Designing a minibinder against an EthD domain protein from Sphingobium

A surface that mixes methionines with arginines poses two chemical problems at once. A binder has to cover flexible, oily side chains while accommodating nearby positive charges, which are costly to take out of water. Our target, an EthD domain-containing protein from Sphingobium, presents such a site across its helices, strands and loops.

Target sequence: MLTMRNTYPATGDGRFDEHYFLTHHVPLARQILGDEVLAVRVLQPVQVAGQSPAPRMIVEFDFPSREAMSRAMANPRMVELRDDVANYTDVRGSVSMLDDGL

Starting minibinder, 84 residues: SEEELEEIIKEFLKLLSEYAKLKKKGASEEEIKRVREAAREAFIKYVDKGDDDAAGNIFQQAWYNSDDPDAWELAAELWLEVLR

Computed backbone of the complex, before any changes:
Amino acid sequence: MLTMRNTYPATGDGRFDEHYFLTHHVPLARQILGDEVLAVRVLQPVQVAGQSPAPRMIVEFDFPSREAMSRAMANPRMVELRDDVANYTDVRGSVSMLDDGL
Amino acid sequence: SEEELEEIIKEFLKLLSEYAKLKKKGASEEEIKRVREAAREAFIKYVDKGDDDAAGNIFQQAWYNSDDPDAWELAAELWLEVLR
């Protein structure tokens, strides 16, 4: 299983509309990615007092294979998902890839 | 340096655009392979000079700066190749 994780940093001065993200962007991602993705998981880190600022939001996309991820990226409707980002944030997240070897 | 990394990104995006154009006009396999290999070299160069986030960063550059699914697919494939 291959997981793509996008981590939005602690916002500082950046805009992040959590309501829009949770109610519009994430559902749109599920619709566009369809059968290529096994799960779309949203994680909101808990800030612990006295620790470095926690990330604002984490979203994970589970793909069953490298080929499923490649097909998802080749979907022409991905422009719709990219263009929707401006509706909830001015900040780009950090994207990482995780492979669980299963 | 940061300027050096930015120049590699510019070269990578140019090569992705060229790749997508060649795919659309049905260019020869040899010409497509040559451009794909040059894009791979630029990707690896960026990852080698960058930090732990470099592969994700250069992938995002393709996603935000190209409208072409062929370019996004190649960027994803190159990222997957370096994950070994």
């Amino acid at each position: 299983m291959l997981t793509m994780r996008n981590t939005y940093p602690a916002t500082g001065d950046g805009r992040f509309d959590e309501h829009y993200f949770l109610t519009h962007h994430v559902p749109l991602a599920r619709q566009i990615l369809g059968d290529e993705v096994l799960a779309v998981r949203v994680l909101q880190p808990v800030q612990v007092a006295g620790q470095s600022p926690a990330p604002r939001m984490i979203v994970e996309f589970d793909f069953p294979s490298r080929e499923a991820m490649s097909r998802a990226m080749a979907n022409p409707r991905m422009v719709e998902l990219r263009d929707d980002v401006a509706n909830y944030t001015d900040v780009r997240g950090s994207v990482s890839m995780l492979d669980d070897g299963l | 340096s940061e300027e050096e990394l930015e120049e590699i990104i510019k070269e990578f995006l140019k090569l992705l655009s060229e790749y997508a154009k060649l795919k659309k006009k049905g260019a020869s396999e040899e010409e497509i392979k040559r451009v794909r290999e040059a894009a791979r070299e630029a990707f690896i160069k960026y990852v080698d000079k960058g930090d732990d986030d470099a592969a994700g960063n250069i992938f995002q550059q393709a996603w935000y700066n190209s409208d072409d699914p062929d370019a996004w697919e190649l960027a994803a494939e190159l990222w997957l190749e370096v994950l070994r």

The binder meets this site with its third and fourth helices and the loop between them. All structures and outcomes here come from computational prediction of the interface, and none is measured. Each candidate is compared with the parent sequence, the best design so far, and its mutations are carried forward only if it improves on that parent.

1. There is reason to expect that E73R makes binding neither stronger nor weaker. In helix 4, the binder's E73 rests against target A74, and arginine keeps that contact while also reaching target S70. Binder L80 picks up target M97 as well. Since reversing the charge changes so little, charge at position 73 seems to matter little.

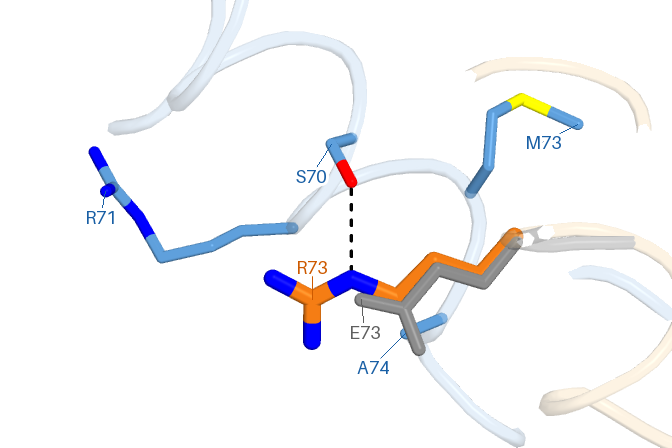
E73R beside target S70, M73 and A74, with the old side chain in gray, the new one in orange and target residues in blue. Here and below, any dashes link polar atoms that lie close in one sampled model; some don't hold up in repeat predictions, and the text doesn't count them.

2. Carrying W63D, the binder is predicted to bind far worse than the parent sequence. W63 extends from helix 3 onto target M78, L81 and R82, and its backbone hydrogen-bonds to that arginine. With aspartate, no reliable bound arrangement emerges. An acid near an arginine might look attractive, but it apparently cannot replace the broad nonpolar face of an indole ring.

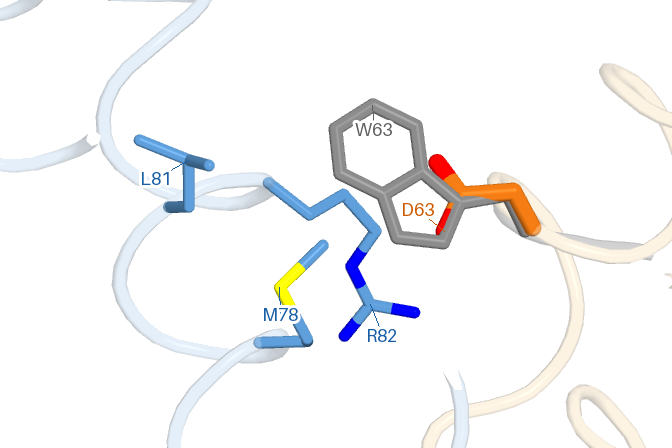
W63D laid onto the parent's pose, with target M78, L81 and R82.

3. For D53L/Q61E/A76P/E81I, the prediction is greatly weakened binding. In the parent, D53 has no steady partner, Q61 and E81 only graze target R92 and R66 respectively, and A76 sits against target M73. The candidate cannot be placed with confidence. Proline within helix 4 is a plausible culprit because it interrupts backbone hydrogen bonding, although its effect is not isolated.

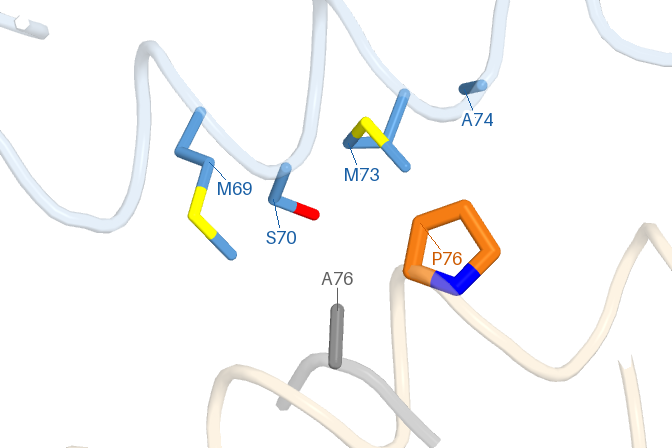
A76P with target M69, S70, M73 and A74.

4. With Q60R/Y64R/A76G/L80P in place, the binder is expected to fall far short of the parent sequence. Binder Q60 normally hydrogen-bonds to the backbone of target G93, and Y64 lies against target R82 and R92. The new arginines could be repelled there, while glycine and proline could destabilize helix 4. Without a dependable model of the complex, both explanations remain conjecture.

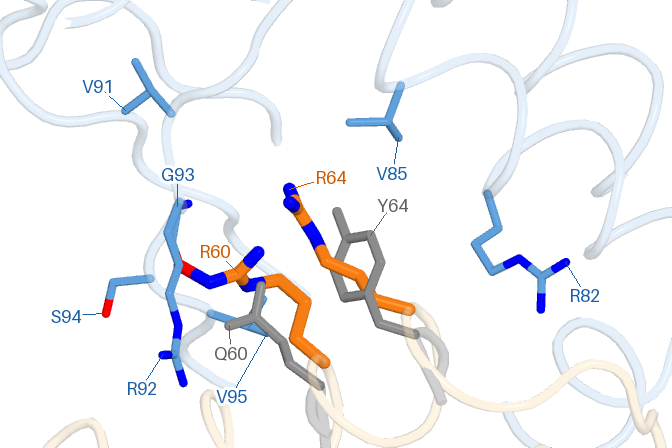
Q60R and Y64R near target R82, R92, G93 and V95.

5. According to the structural model, E77D leaves binding essentially unaffected. Glutamate at this helix 4 position only brushes target S70, whereas the shorter aspartate hydrogen-bonds to it. A new hydrogen bond need not bring a net gain, perhaps because both partners give up bonds to water to form it.

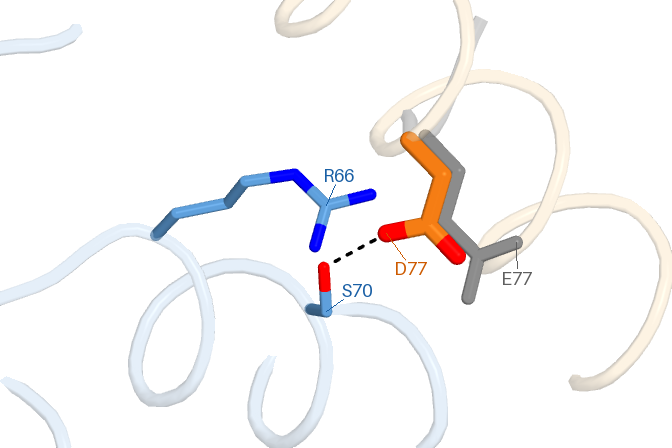
E77D with target R66 and S70.

6. Computational assessment of G56N/F59D/Y64L/E81K places it far below the parent sequence. G56 and E81 are marginal to the parent's interface, but F59 covers target M4 and M73, and Y64 leans on target R82 and R92. No convincing complex is found. Removing both helix 3 rings and putting a charge among methionines is probably costly, though the blame cannot be divided.

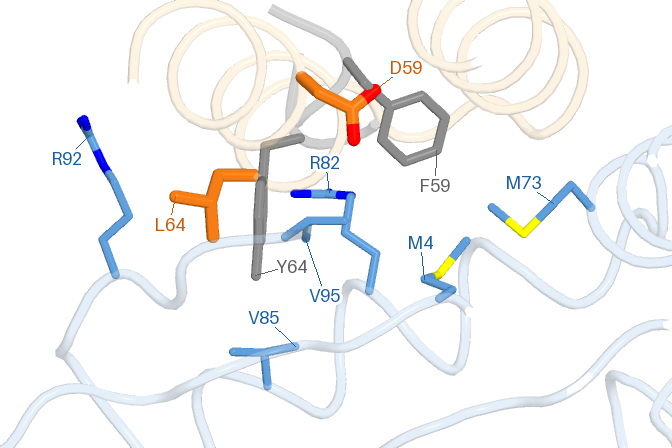
Y64L and F59D with target M4, M73, R82 and R92.

7. There is reason to expect that F59H makes binding weaker. Phenylalanine spans target M4, on a strand, and M73, on a helix. Histidine loses the first and scarcely reaches the second, and a new contact between binder W79 and target M4 does not make up the difference. This single mutation suggests that the methionines prefer the larger, less polar ring.

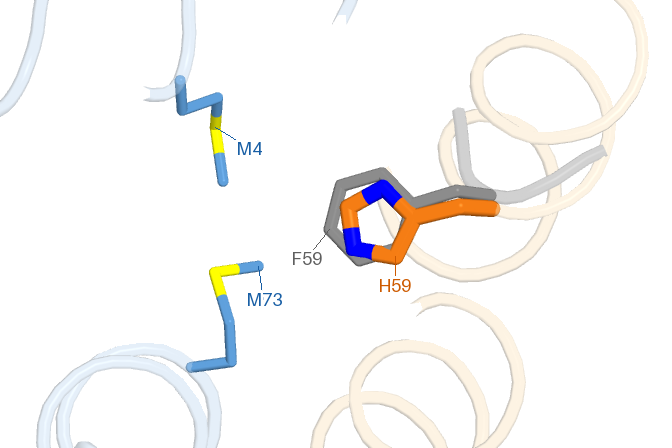
F59H beside target M4 and M73.

8. Carrying S66E, the binder is predicted to bind much like the parent sequence. This loop residue hydrogen-bonds to target R82 through its backbone, which glutamate does too. Binder Y64 gains a backbone bond to the same arginine, but the added carboxylate finds no salt bridge, which may explain why the extra charge brings no clear benefit.

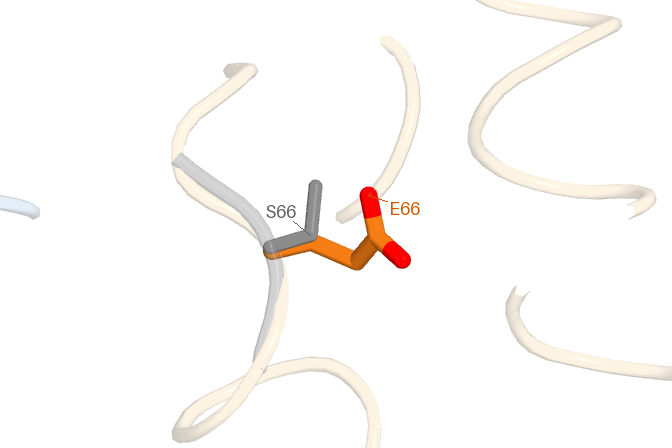
S66E, with no target residue close enough to be drawn.

9. For F59Y/Y64S/L80R/L83F, the computed verdict is much weaker binding. In the parent's helix 4, L80 nestles against target L2, R66 and M69, and L83 meets target M97. The candidate's placement is uncertain. Arginine at 80 would bring like charge toward target R66, but the hydroxyl added at 59, the ring lost at 64 or the bulk added at 83 could also contribute.

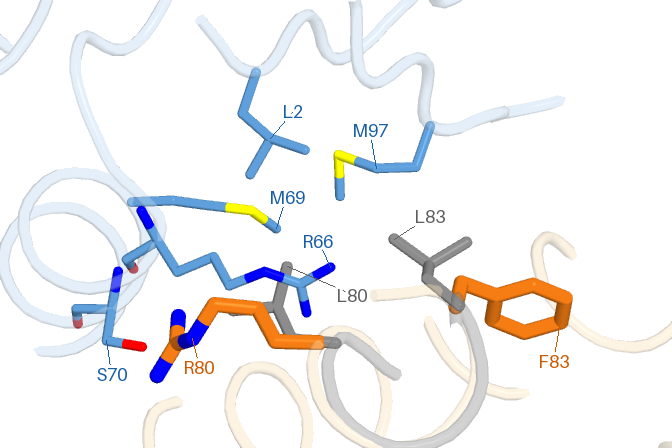
L80R and L83F laid onto the parent's pose, with target L2, R66, M69 and M97.

10. With Q60L/S66D/P69L/A76I in place, the binder is predicted to underperform the parent sequence. L60 still touches target V95 but cannot hydrogen-bond to target G93. D66 loses the backbone bond to target R82, and L69 keeps target P76 while losing A74. Although I76 adds target M69, binder F59 slips off target M4. The lost contacts plausibly outweigh the added one, with no single mutation shown to be responsible.

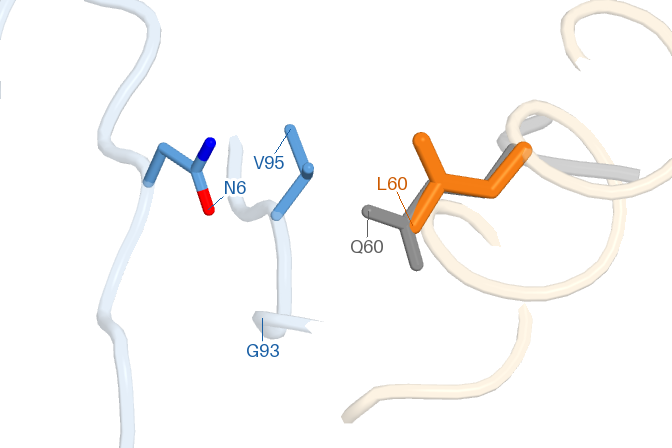
Q60L with target N6, G93 and V95.

11. According to the model, F59N/E73I/A76G/L80Y sharply decreases binding. The parent's F59, A76 and L80 together cover target M4, M69 and M73, with E73 alongside on target A74. The candidate has no trustworthy docked structure. Asparagine and glycine would strip nonpolar surface from this patch, and tyrosine may fit poorly in the space that leucine fills.

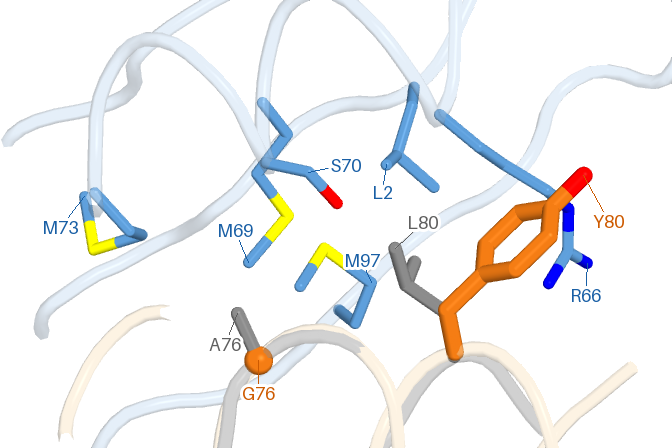
L80Y and A76G laid onto the parent's pose, with target L2, R66, M69 and M73.

12. Computed against the target, F59H/E73D/A76N/E77A ranks far below the parent sequence. Its binding geometry is unresolved. F59H is already unfavorable alone, and the larger loss here suggests that the other mutations add harm. One suspect is A76N, which puts a polar amide where a methyl group meets target M73.

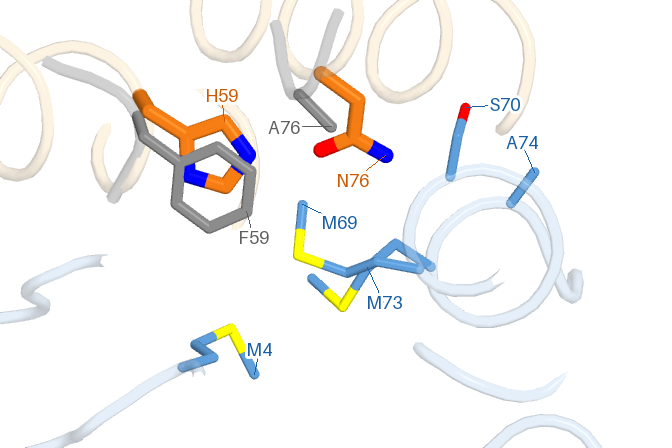
F59H and A76N with target M4, M69 and M73.

13. There is reason to expect that Q60N makes binding stronger. Asparagine is one methylene shorter, yet it keeps both the hydrogen bond to the backbone of target G93 and the contact with target V95. Nearby, binder W63 exchanges target L81 for M73, Y64 trades packing against target R82 for a backbone bond to it, and P69 gains target N75. The shorter amide may let the binder settle more favorably. Q60N is carried into the new parent sequence.

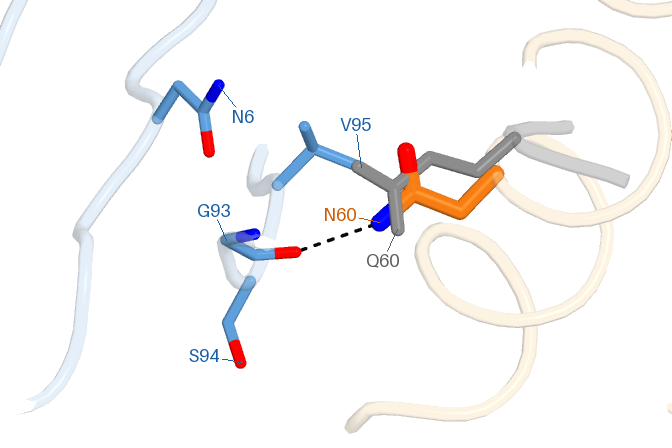
Q60N with target N6, G93, S94 and V95.

14. Carrying N60I/W63E/E73S/E77Y, the binder is expected to bind far worse than the parent sequence. Isoleucine lacks the amide that bonds to target G93, and glutamate replaces the indole lying on target M73, M78 and R82. Modelling yields no secure complex. The result echoes W63D, although the other mutations, including those at 73 and 77 near target S70, may share responsibility.

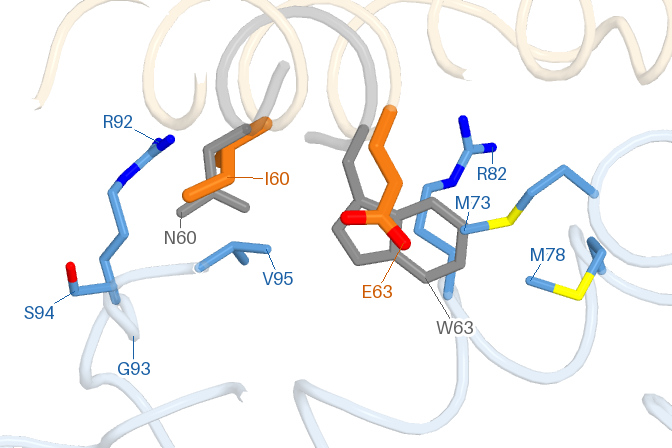
W63E and N60I with target M73, M78, R82 and G93.

15. For N60D/W72F/E73Q/L83F, the prediction is weakened binding. D60 loses the bond to target G93, presumably because a carboxylate has no hydrogen to donate. In helix 4, F72 retains target M73, M78 and V79 but no longer reaches R82. Meanwhile, Q73 hydrogen-bonds to target S70, and F83 spreads from target M97 onto L2, L98 and D99, adding a backbone bond to target R66. Extra contacts evidently do not guarantee a better design.

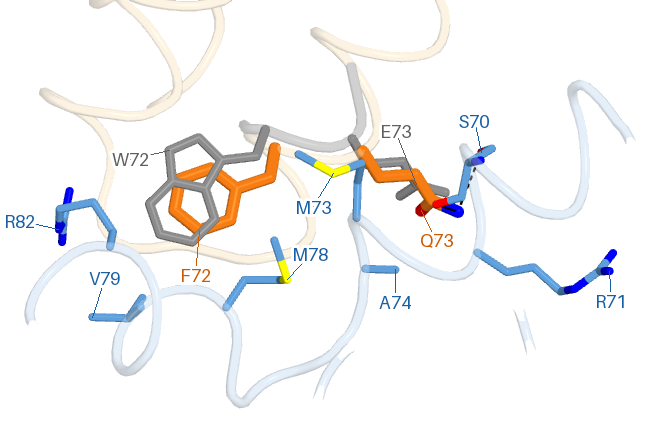
W72F and E73Q with target S70, M73, M78, V79 and R82.

16. With L80A in place, the modelled binder underperforms the parent sequence. Alanine preserves the backbone hydrogen bond and the contact with target R66, but it is too short to reach target L2 and M69. Some more distant contacts also shift. Leucine's value therefore seems to lie in filling this nonpolar corner.

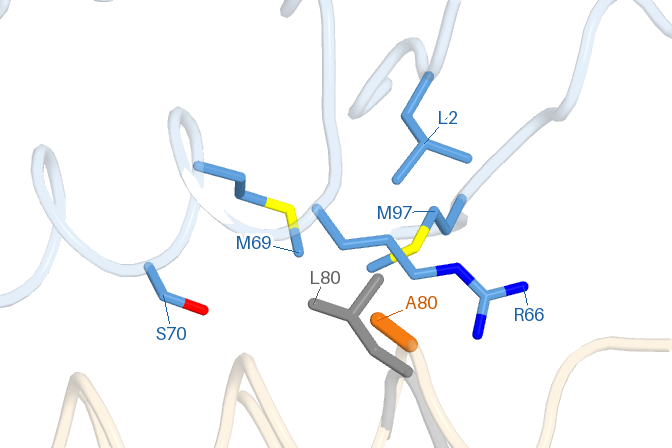
L80A with target L2, R66 and M69.

17. According to the structural model, Q61E/Y64F/W79Y/R84D increases binding. E61 turns a glancing contact with target R92 into a salt bridge, and at the binder's C-terminus D84 replaces a like-charge encounter with target R66 by another salt bridge. F64 keeps its contacts with target R82 and R92 and adds V85. Y79 stays on target M97 and exchanges packing on target V95 and S96 for a hydrogen bond to the V95 backbone. Binder F59 takes over from N60 against that valine. Better charge matching is a likely contributor, but no mutation is tested alone, and all four enter the parent sequence.

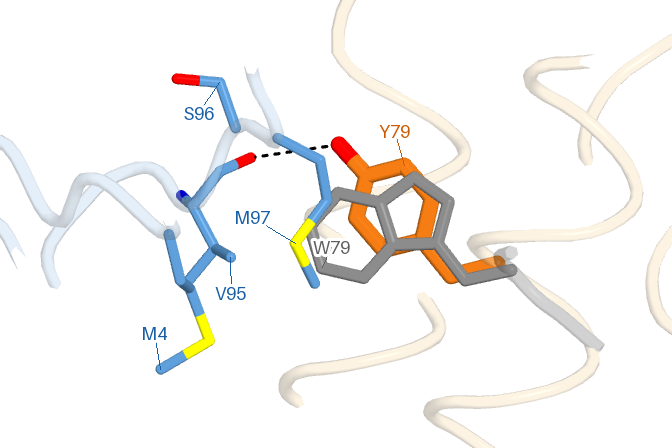
W79Y with target M4, V95, S96 and M97.

18. Computational assessment of N60Y/W63F/D67E/A76K places it far below the parent sequence. The mutations remove the amide bonded to target G93, shrink the ring on target M78, lengthen the acid paired with target R82 and introduce a charge beside target M73. Any of these could disturb the fit, and the predicted complex is too uncertain to say which does.

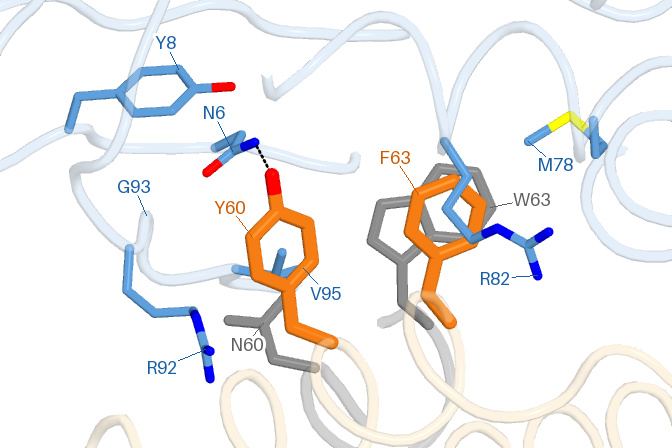
W63F and N60Y with target M78, R82, G93 and V95.

19. There is reason to expect that E61P makes binding much weaker. Proline removes the carboxylate paired with target R92, and no well-defined complex remains. Earlier parents dock with glutamine here and no salt bridge, so distortion of helix 3 is a likelier cause of so large a loss than the missing charge alone.

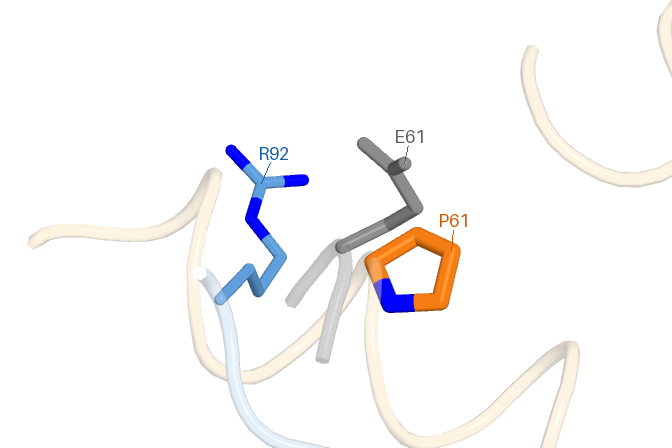
E61P beside target R92.

The best design overall is candidate 17, which carries Q60N/Q61E/Y64F/W79Y/R84D relative to the start. It is predicted to bind far better than the starting design, and its interface is modelled with confidence.

Final sequence: SEEELEEIIKEFLKLLSEYAKLKKKGASEEEIKRVREAAREAFIKYVDKGDDDAAGNIFNEAWFNSDDPDAWELAAELYLEVLD

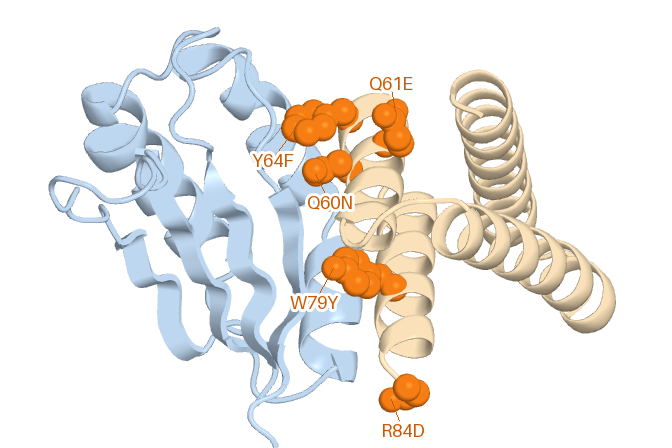
The whole final complex, with the target in pale blue, the binder in pale orange and side chains that differ from the start as orange spheres.

For this target, the predictions favor a nonpolar center over the methionines. Single mutations support phenylalanine at binder position 59, against target M4 and M73; tryptophan at 63, against target M73, M78 and R82; and leucine at 80, against target L2 and M69. Binder W72, a small A76 and L83 complete this surface, although they are only ever changed in combination with other positions.

Around that center, the predictions favor hydrogen bonds to the target's backbone and acids facing its arginines. A short amide at binder position 60 suits target G93. The best design also sets Y79 against the backbone of target V95 and F64 against target V85, and it pairs E61, D67 and D84 with target R92, R82 and R66 respectively, though their separate contributions are unknown. Binder positions 66, 73 and 77 accept the single polar substitutions tried without clear gain. The models argue against putting charged or small polar side chains in the nonpolar center, trimming its large residues, or introducing proline in the middle of the binding helices.